# Nanobody variants against a DUF892 family protein

The target was a DUF892 family protein from Nitrososphaerota.

Target sequence: MTLEEGLELIDNYKKGIEKFLETLPEQSVQLGTEMVKTLTMNAKNEIKNLESIEKALKRPPKYESGLSE

Starting nanobody: EVQLVESGGGVVQPGGSLRLSCAASGFDYDVIQDYWYRQAAGIERELIAAISITGATTYVDSVKGRFTISRDNSENTMYLQMNSLRAEDTGLYYCARYFYVPSSSGGDGKGSKSWGQGTLVTVSS

In silico complex, binder last:
């Protein structure tokens, strides 16, 4: 798996989780507010984890990073 | 074609246990959530347990401490372990899966949900 393929996979998971999040507000009456809150929190945490991995994979070379500071 | 097939339902006495299975087949999409729902006679189908891609679980209060959702990704199968069964647990149990289908045009893809056909659980003296 190339870096570009790995980044595309992460992007697809993020998009899927975002679509899932869009479904939750309309489900609050059927599921109850506590269930929706827990599902929302878990999904948002997963997006944050994926964004951290994506950011680390896109980090410039060490030399370039050290010079810009 | 995506298919979800439940098994493991049956007749048990109050206080008994059952383990439901849900085998998934068909295609490779990004799985976002897996679920168990149940439907008692005269009631709308209710979500009772969910498991995220990372294994985070959520339950409705009526089954907490008695039911456990789990997933074996190597077998593409999810489970519901049901303990301390009560008469009010009687109903048709469905698994469901929410997944993401990317767009071929590079734009927004689509979330989709598939359902099994259900397996009957009867808790009766």
């Amino acid at each position: 798996m190339t870096l570009e393929e790995g980044l595309e996979l992460i992007d697809n998971y993020k998009k899927g989780i975002e679509k899932f999040l869009e479904t939750l507000p309309e489900q609050s009456v059927q599921l109850g507010t506590e269930m929706v809150k827990t599902l929302t929190m878990n999904a948002k945490n997963e997006i944050k984890n994926l964004e951290s991995i994506e950011k680390a994979l896109k980090r410039p070379p060490k030399y370039e990073s050290g010079l810009s500071e | 074609e995506v298919q979800l097939v439940e098994s493991g339902g049956g007749v048990v006495q109050p206080g008994g246990s059952l383990r439901l299975s849900c085998a998934a087949s068909g295609f490779d999409y990004d799985v976002i959530q897996d679920y168990w729902y149940r439907q008692a006679a005269g009631i709308e189908r209710e979500l009772i347990a969910a498991i995220s891609i990372t294994g985070a679980t959520t339950y409705v209060d009526s089954v907490k401490g008695r039911f456990t959702i789990s997933r074996d990704n190597s077998e593409n199968t999810m489970y519901l372990q049901m303990n301390s069964l009560r008469a009010e647990d009687t109903g048709l149990y469905y698994c469901a899966r929410y997944f993401y289908v990317p767009s071929s045009s590079g734009g927004d893809g689509k979330g989709s949900k598939s359902w099994g056909q259900g397996t009957l659980v009867t808790v009766s003296s």

All structures and binding outcomes here are computational predictions, not measurements.

## CDR2 and CDR3 on the target's helices

The first variant, T54->H + Y98->I in the nanobody (numbered sequentially along each chain), ranked far below the starting baseline. T54 in CDR2 had rested against target E46, and Y98 in CDR3 against target F20 and T23. No reliable binding pose emerged, and neither mutation could be blamed individually.

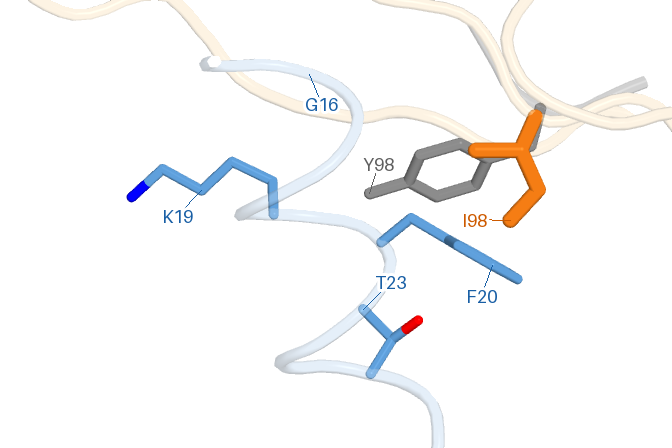
Y98->I near target G16, K19, F20 and T23, with the old side chain gray, the new one orange and target residues blue. In every panel, a dashed line is a polar contact in that particular model; the discussion ignores those that don't recur across predictions.

G111->Y in CDR3 was strongly disfavored by the calculation. The glycine had only grazed target K19, and the variant could not be placed with confidence. A bulky ring may not have fitted, or the loop may have needed glycine's backbone freedom.

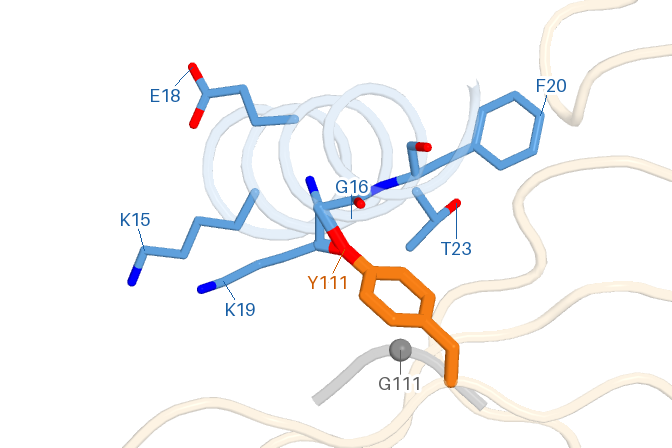
G111->Y near target K15, G16, E18, K19, F20 and T23.

With Y100->R, predicted affinity fell sharply. This CDR3 tyrosine had lain across target N12, K15, G16 and K19, whereas arginine gave no dependable pose. A flat ring plausibly suited the helix surface left open by G16, and a positive charge between the lysines may have added repulsion.

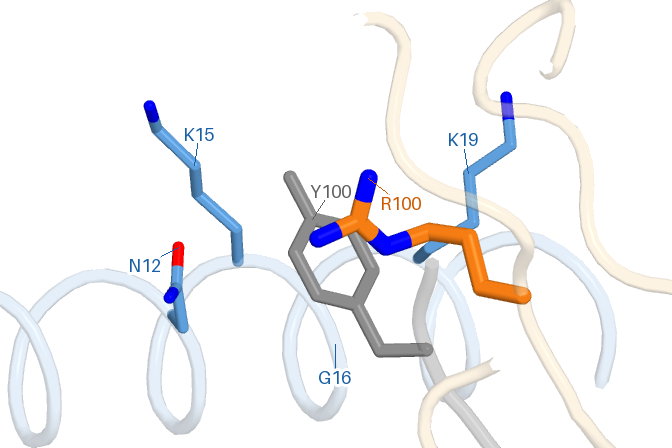
Y100->R with target N12, K15, G16 and K19.

## Around target E46 and G16

T54->G scored above the start and became the baseline. Threonine's packing against target E46 gave way to a hydrogen bond from the nanobody backbone to that glutamate. Glycine may have let the CDR2 turn adopt a shape that a branched residue resisted.

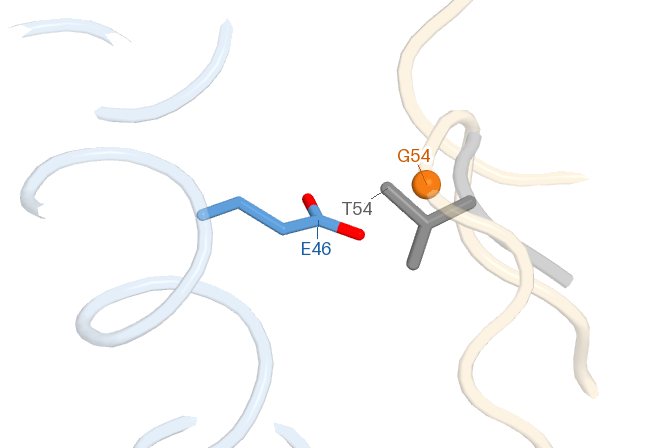
T54->G beside target E46.

A56->G + Y100->I was a much poorer predicted binder than this baseline. A56 in CDR2 had touched target N42, and Y100 had covered the patch around target G16. The pair removed both a methyl group and an aromatic ring, but with no trustworthy pose, the cause remained unresolved.

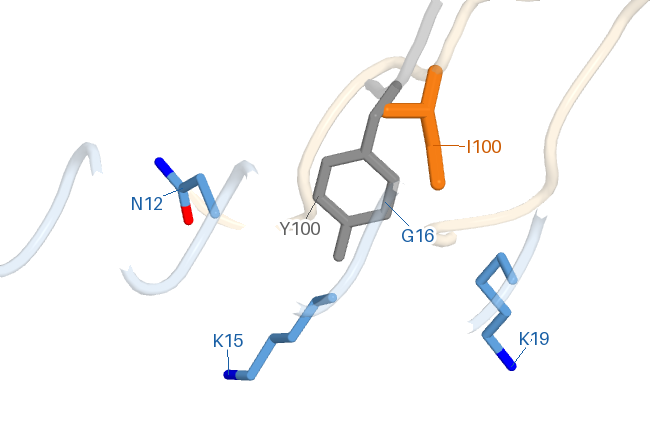
Y100->I with target N12, K15, G16 and K19.

Y100->N ranked lower than the baseline. Asparagine stayed against target G16 and hydrogen-bonded to K19, but no longer reached N12 or K15. Nanobody Y98 also lost target T23, and nanobody P102 lost target N12. The new polar bond apparently did not repay the lost coverage.

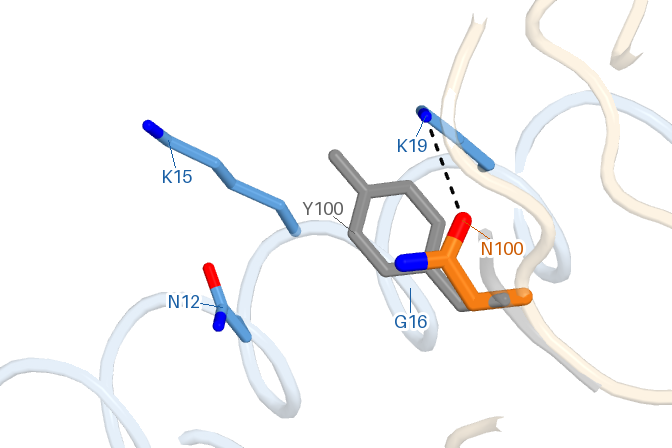
Y100->N with target N12, K15, G16 and K19.

The calculation heavily disfavored I32->N + Y100->H. I32 in CDR1 had sat on target G16, I17 and F20, adjoining the patch beneath nanobody Y100. A polar amide would be expected to suit that nonpolar surface poorly, although no confident complex was obtained and either mutation could have contributed.

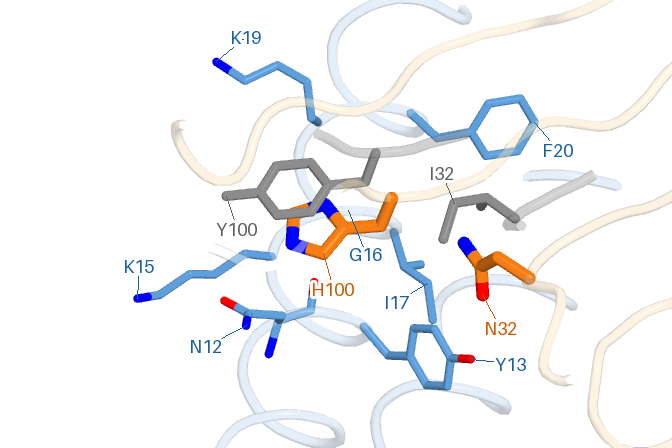
I32->N + Y100->H among target N12, Y13, K15, G16, I17, K19 and F20.

## The CDR1 edge and the CDR2 face

D28->S left predicted affinity essentially unchanged and was not kept. Neither residue at this CDR1 position held a persistent contact with the target, consistent with the charge mattering little there.

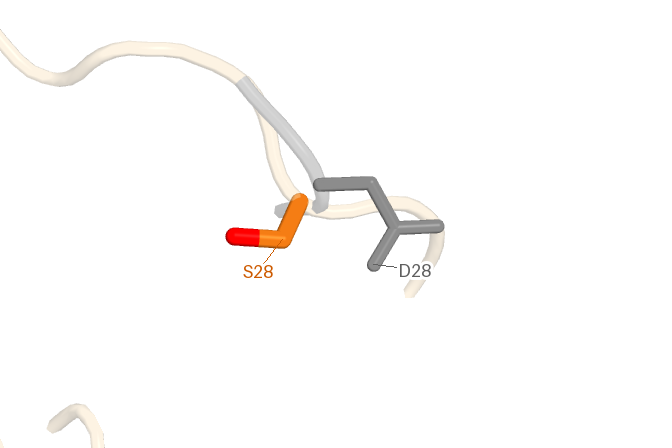
D28->S, with no target residue close enough to draw.

A56->S scored level with the baseline, so alanine stayed. Both small side chains leaned on target N42, and the added hydroxyl brought no evident benefit.

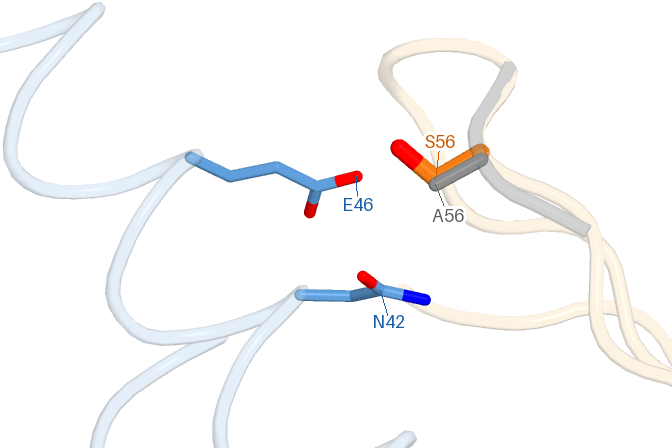
A56->S near target N42 and E46.

With S52->M in CDR2, predicted affinity rose, and the mutation joined G54 in the baseline. Serine had hydrogen-bonded to target E46, while methionine reached target I17, F20, N42 and A43. The backbone bond from nanobody G54 to target E46 also disappeared. Covering this largely nonpolar patch with a long, flexible side chain probably outweighed the hydrogen bonds, for which water competes.

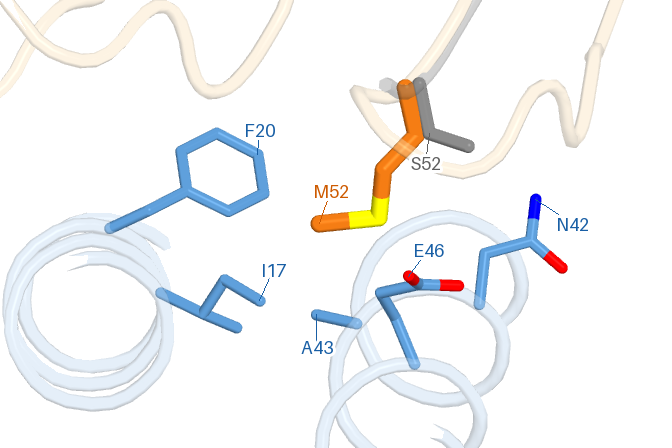
S52->M among target I17, F20, N42, A43 and E46.

## Along the target helix from N12 to K19

Y100->L + G109->Q in CDR3 scored far below the baseline. Of the tyrosine's target partners, leucine retained only G16. Glycine had brushed target K19, and glutamine merely brushed N12 and K19. Nanobody Y98 lost target T23, nanobody P102 lost target N12, and the salt bridge from nanobody D108 to target K19 broke. New contacts with target Y13, a hydrogen bond from nanobody D30 and packing from I32, evidently did not compensate. Losing the ring was a plausible cause, but was not isolated.

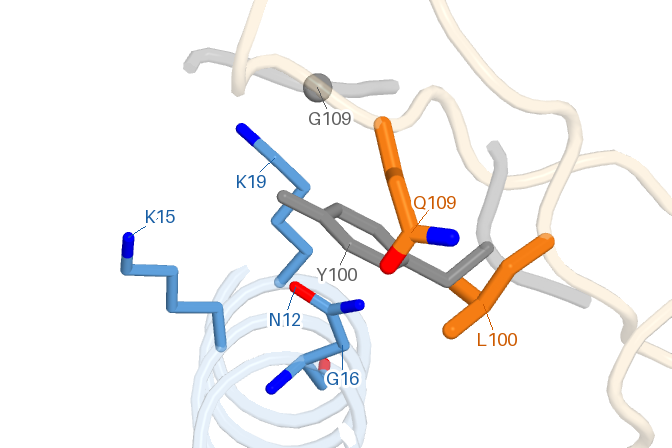
Y100->L + G109->Q near target N12, K15, G16 and K19.

D30->L + P102->T was favored by the calculation, and both mutations entered the baseline. In CDR1, leucine kept aspartate's contact with target Y13 and added N12. In CDR3, threonine touched target N12 as proline had, while nanobody M52 drew away from target N42. A nonpolar side chain may have suited the target's Y13 ring better than a carboxylate, though the gain belonged to the pair.

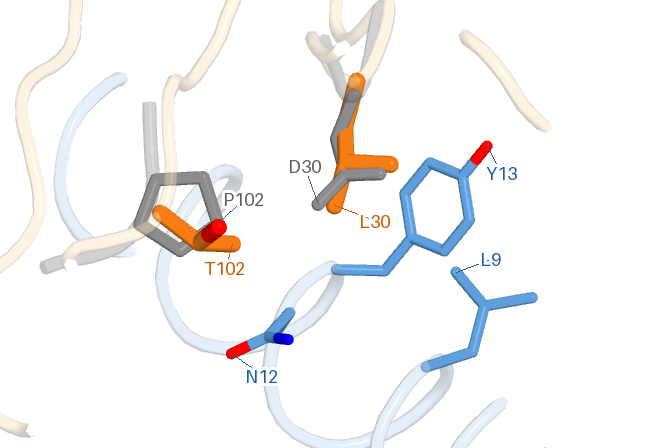
D30->L + P102->T near target L9, N12 and Y13.

T102->P + S104->P ranked about even with the new baseline and was not adopted. The restored proline still met target N12, and position 104 made no lasting contact before or after. This hinted that L30 had supplied the previous gain, although the extra mutation prevented a clean test.

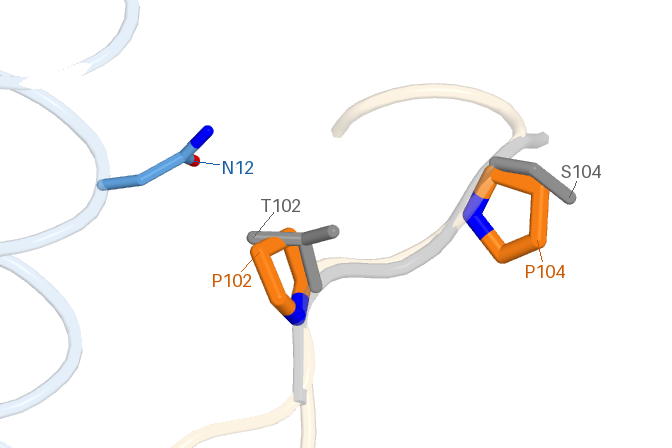
T102->P + S104->P with target N12.

D108->R made no appreciable difference to predicted affinity, and aspartate was retained. The salt bridge to target K19 vanished, and arginine found no stable partner. That bridge therefore seemed to contribute little, as is common for ion pairs exposed to water.

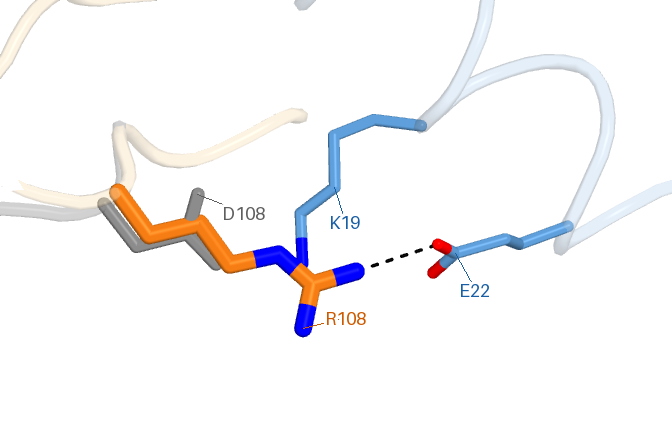
D108->R near target K19 and E22.

## Target F20 and the surrounding surface

Y98->L was a far poorer predicted binder. Tyrosine had lain against target K19, F20 and T23 and hydrogen-bonded to the K19 backbone, but leucine kept only F20. Nanobody I32 also lost target F20, and D108 lost its salt bridge. CDR2 gained contacts, with M52 reaching target N42 and E46 and the nanobody's T57 backbone bonding to target N42, yet these did not rescue it. The position seemed to need tyrosine's reach, ring or hydroxyl beyond simple hydrophobicity.

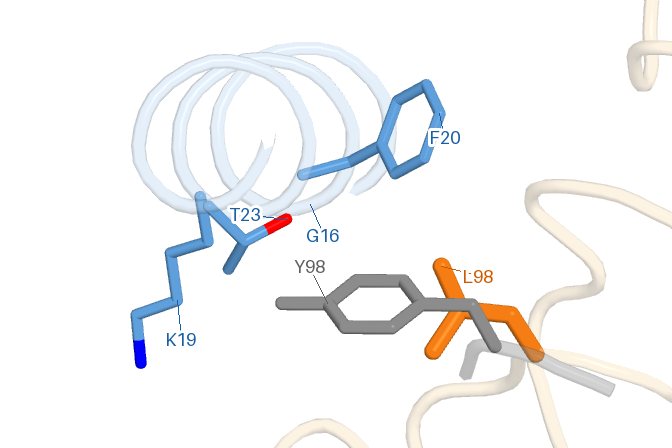
Y98->L with target G16, K19, F20 and T23.

Predicted affinity fell with Q33->Y + Y100->F. The new CDR1 tyrosine kept glutamine's contact with target F20 and added L39, while phenylalanine held target K15, G16 and K19 but missed N12. Nanobody M52 shifted from target F20 toward N42 and E46, and target K19 lost both its packing with nanobody Y98 and its salt bridge. Crowding near target F20 or the missing hydroxyl at position 100 could have been responsible.

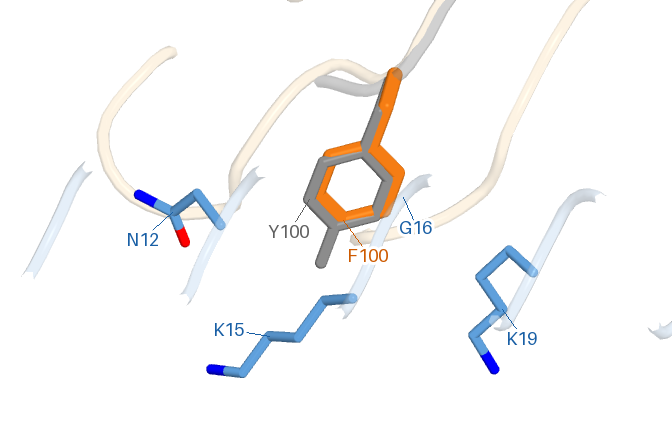
Y100->F with target N12, K15, G16 and K19.

I53->R + Y100->H scored on a par with the baseline and was not carried forward. In CDR2, arginine preserved isoleucine's contact with target Y13 and added packing and a salt bridge to E46. Histidine covered target G16 and K19 but not N12 or K15. Elsewhere in the nanobody, M52 traded target F20 for E46, T58 lost its hydrogen bond to target N42, and Y98 stopped packing against target K19. The new ion pair may have offset the smaller ring, but neither mutation was tested alone.

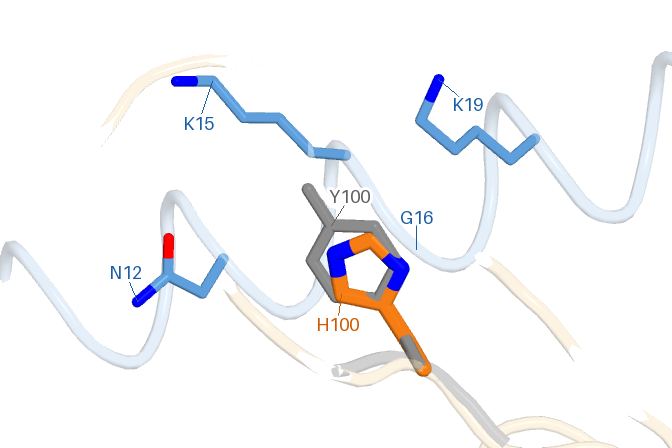
Y100->H with target N12, K15, G16 and K19.

## The whole interface

The best design carried D30->L + S52->M + T54->G + P102->T. It ranked far above the start, and its interface was predicted with confidence.

Final nanobody: EVQLVESGGGVVQPGGSLRLSCAASGFDYLVIQDYWYRQAAGIERELIAAIMIGGATTYVDSVKGRFTISRDNSENTMYLQMNSLRAEDTGLYYCARYFYVTSSSGGDGKGSKSWGQGTLVTVSS

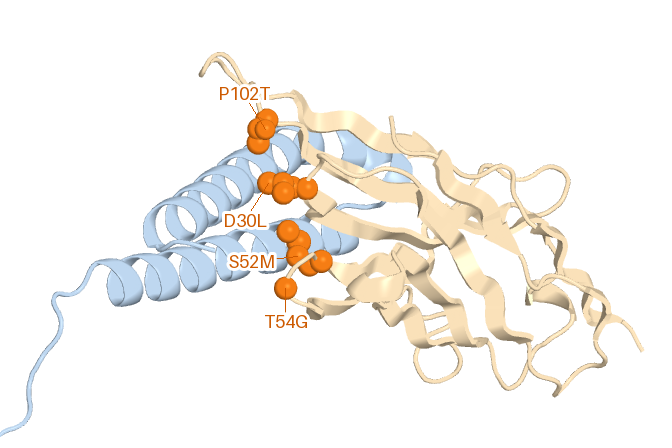
The final complex, with the target pale blue, the nanobody pale orange and side chains that differ from the start as orange spheres.

The predictions favored tyrosines in CDR3, with Y98 on target K19, F20 and T23, and Y100 across target N12, K15, G16 and K19. Beside them, they favored nonpolar side chains: L30 at target N12 and Y13, I32 over target G16, I17 and F20, and M52 on target I17, F20 and A43. Glycine was preferred to threonine at nanobody position 54, and alanine or serine served at 56. Framework L47 and CDR2 T58 covered the area around target M35 but were never varied.

The calculations argued against leucine at nanobody position 98, tyrosine at 111, and replacing Y100, which broke even only when histidine came with I53->R. Broad, well-fitted coverage of the helices generally fared better than an added hydrogen bond, and the negative charges at nanobody positions 28 and 108 appeared dispensable.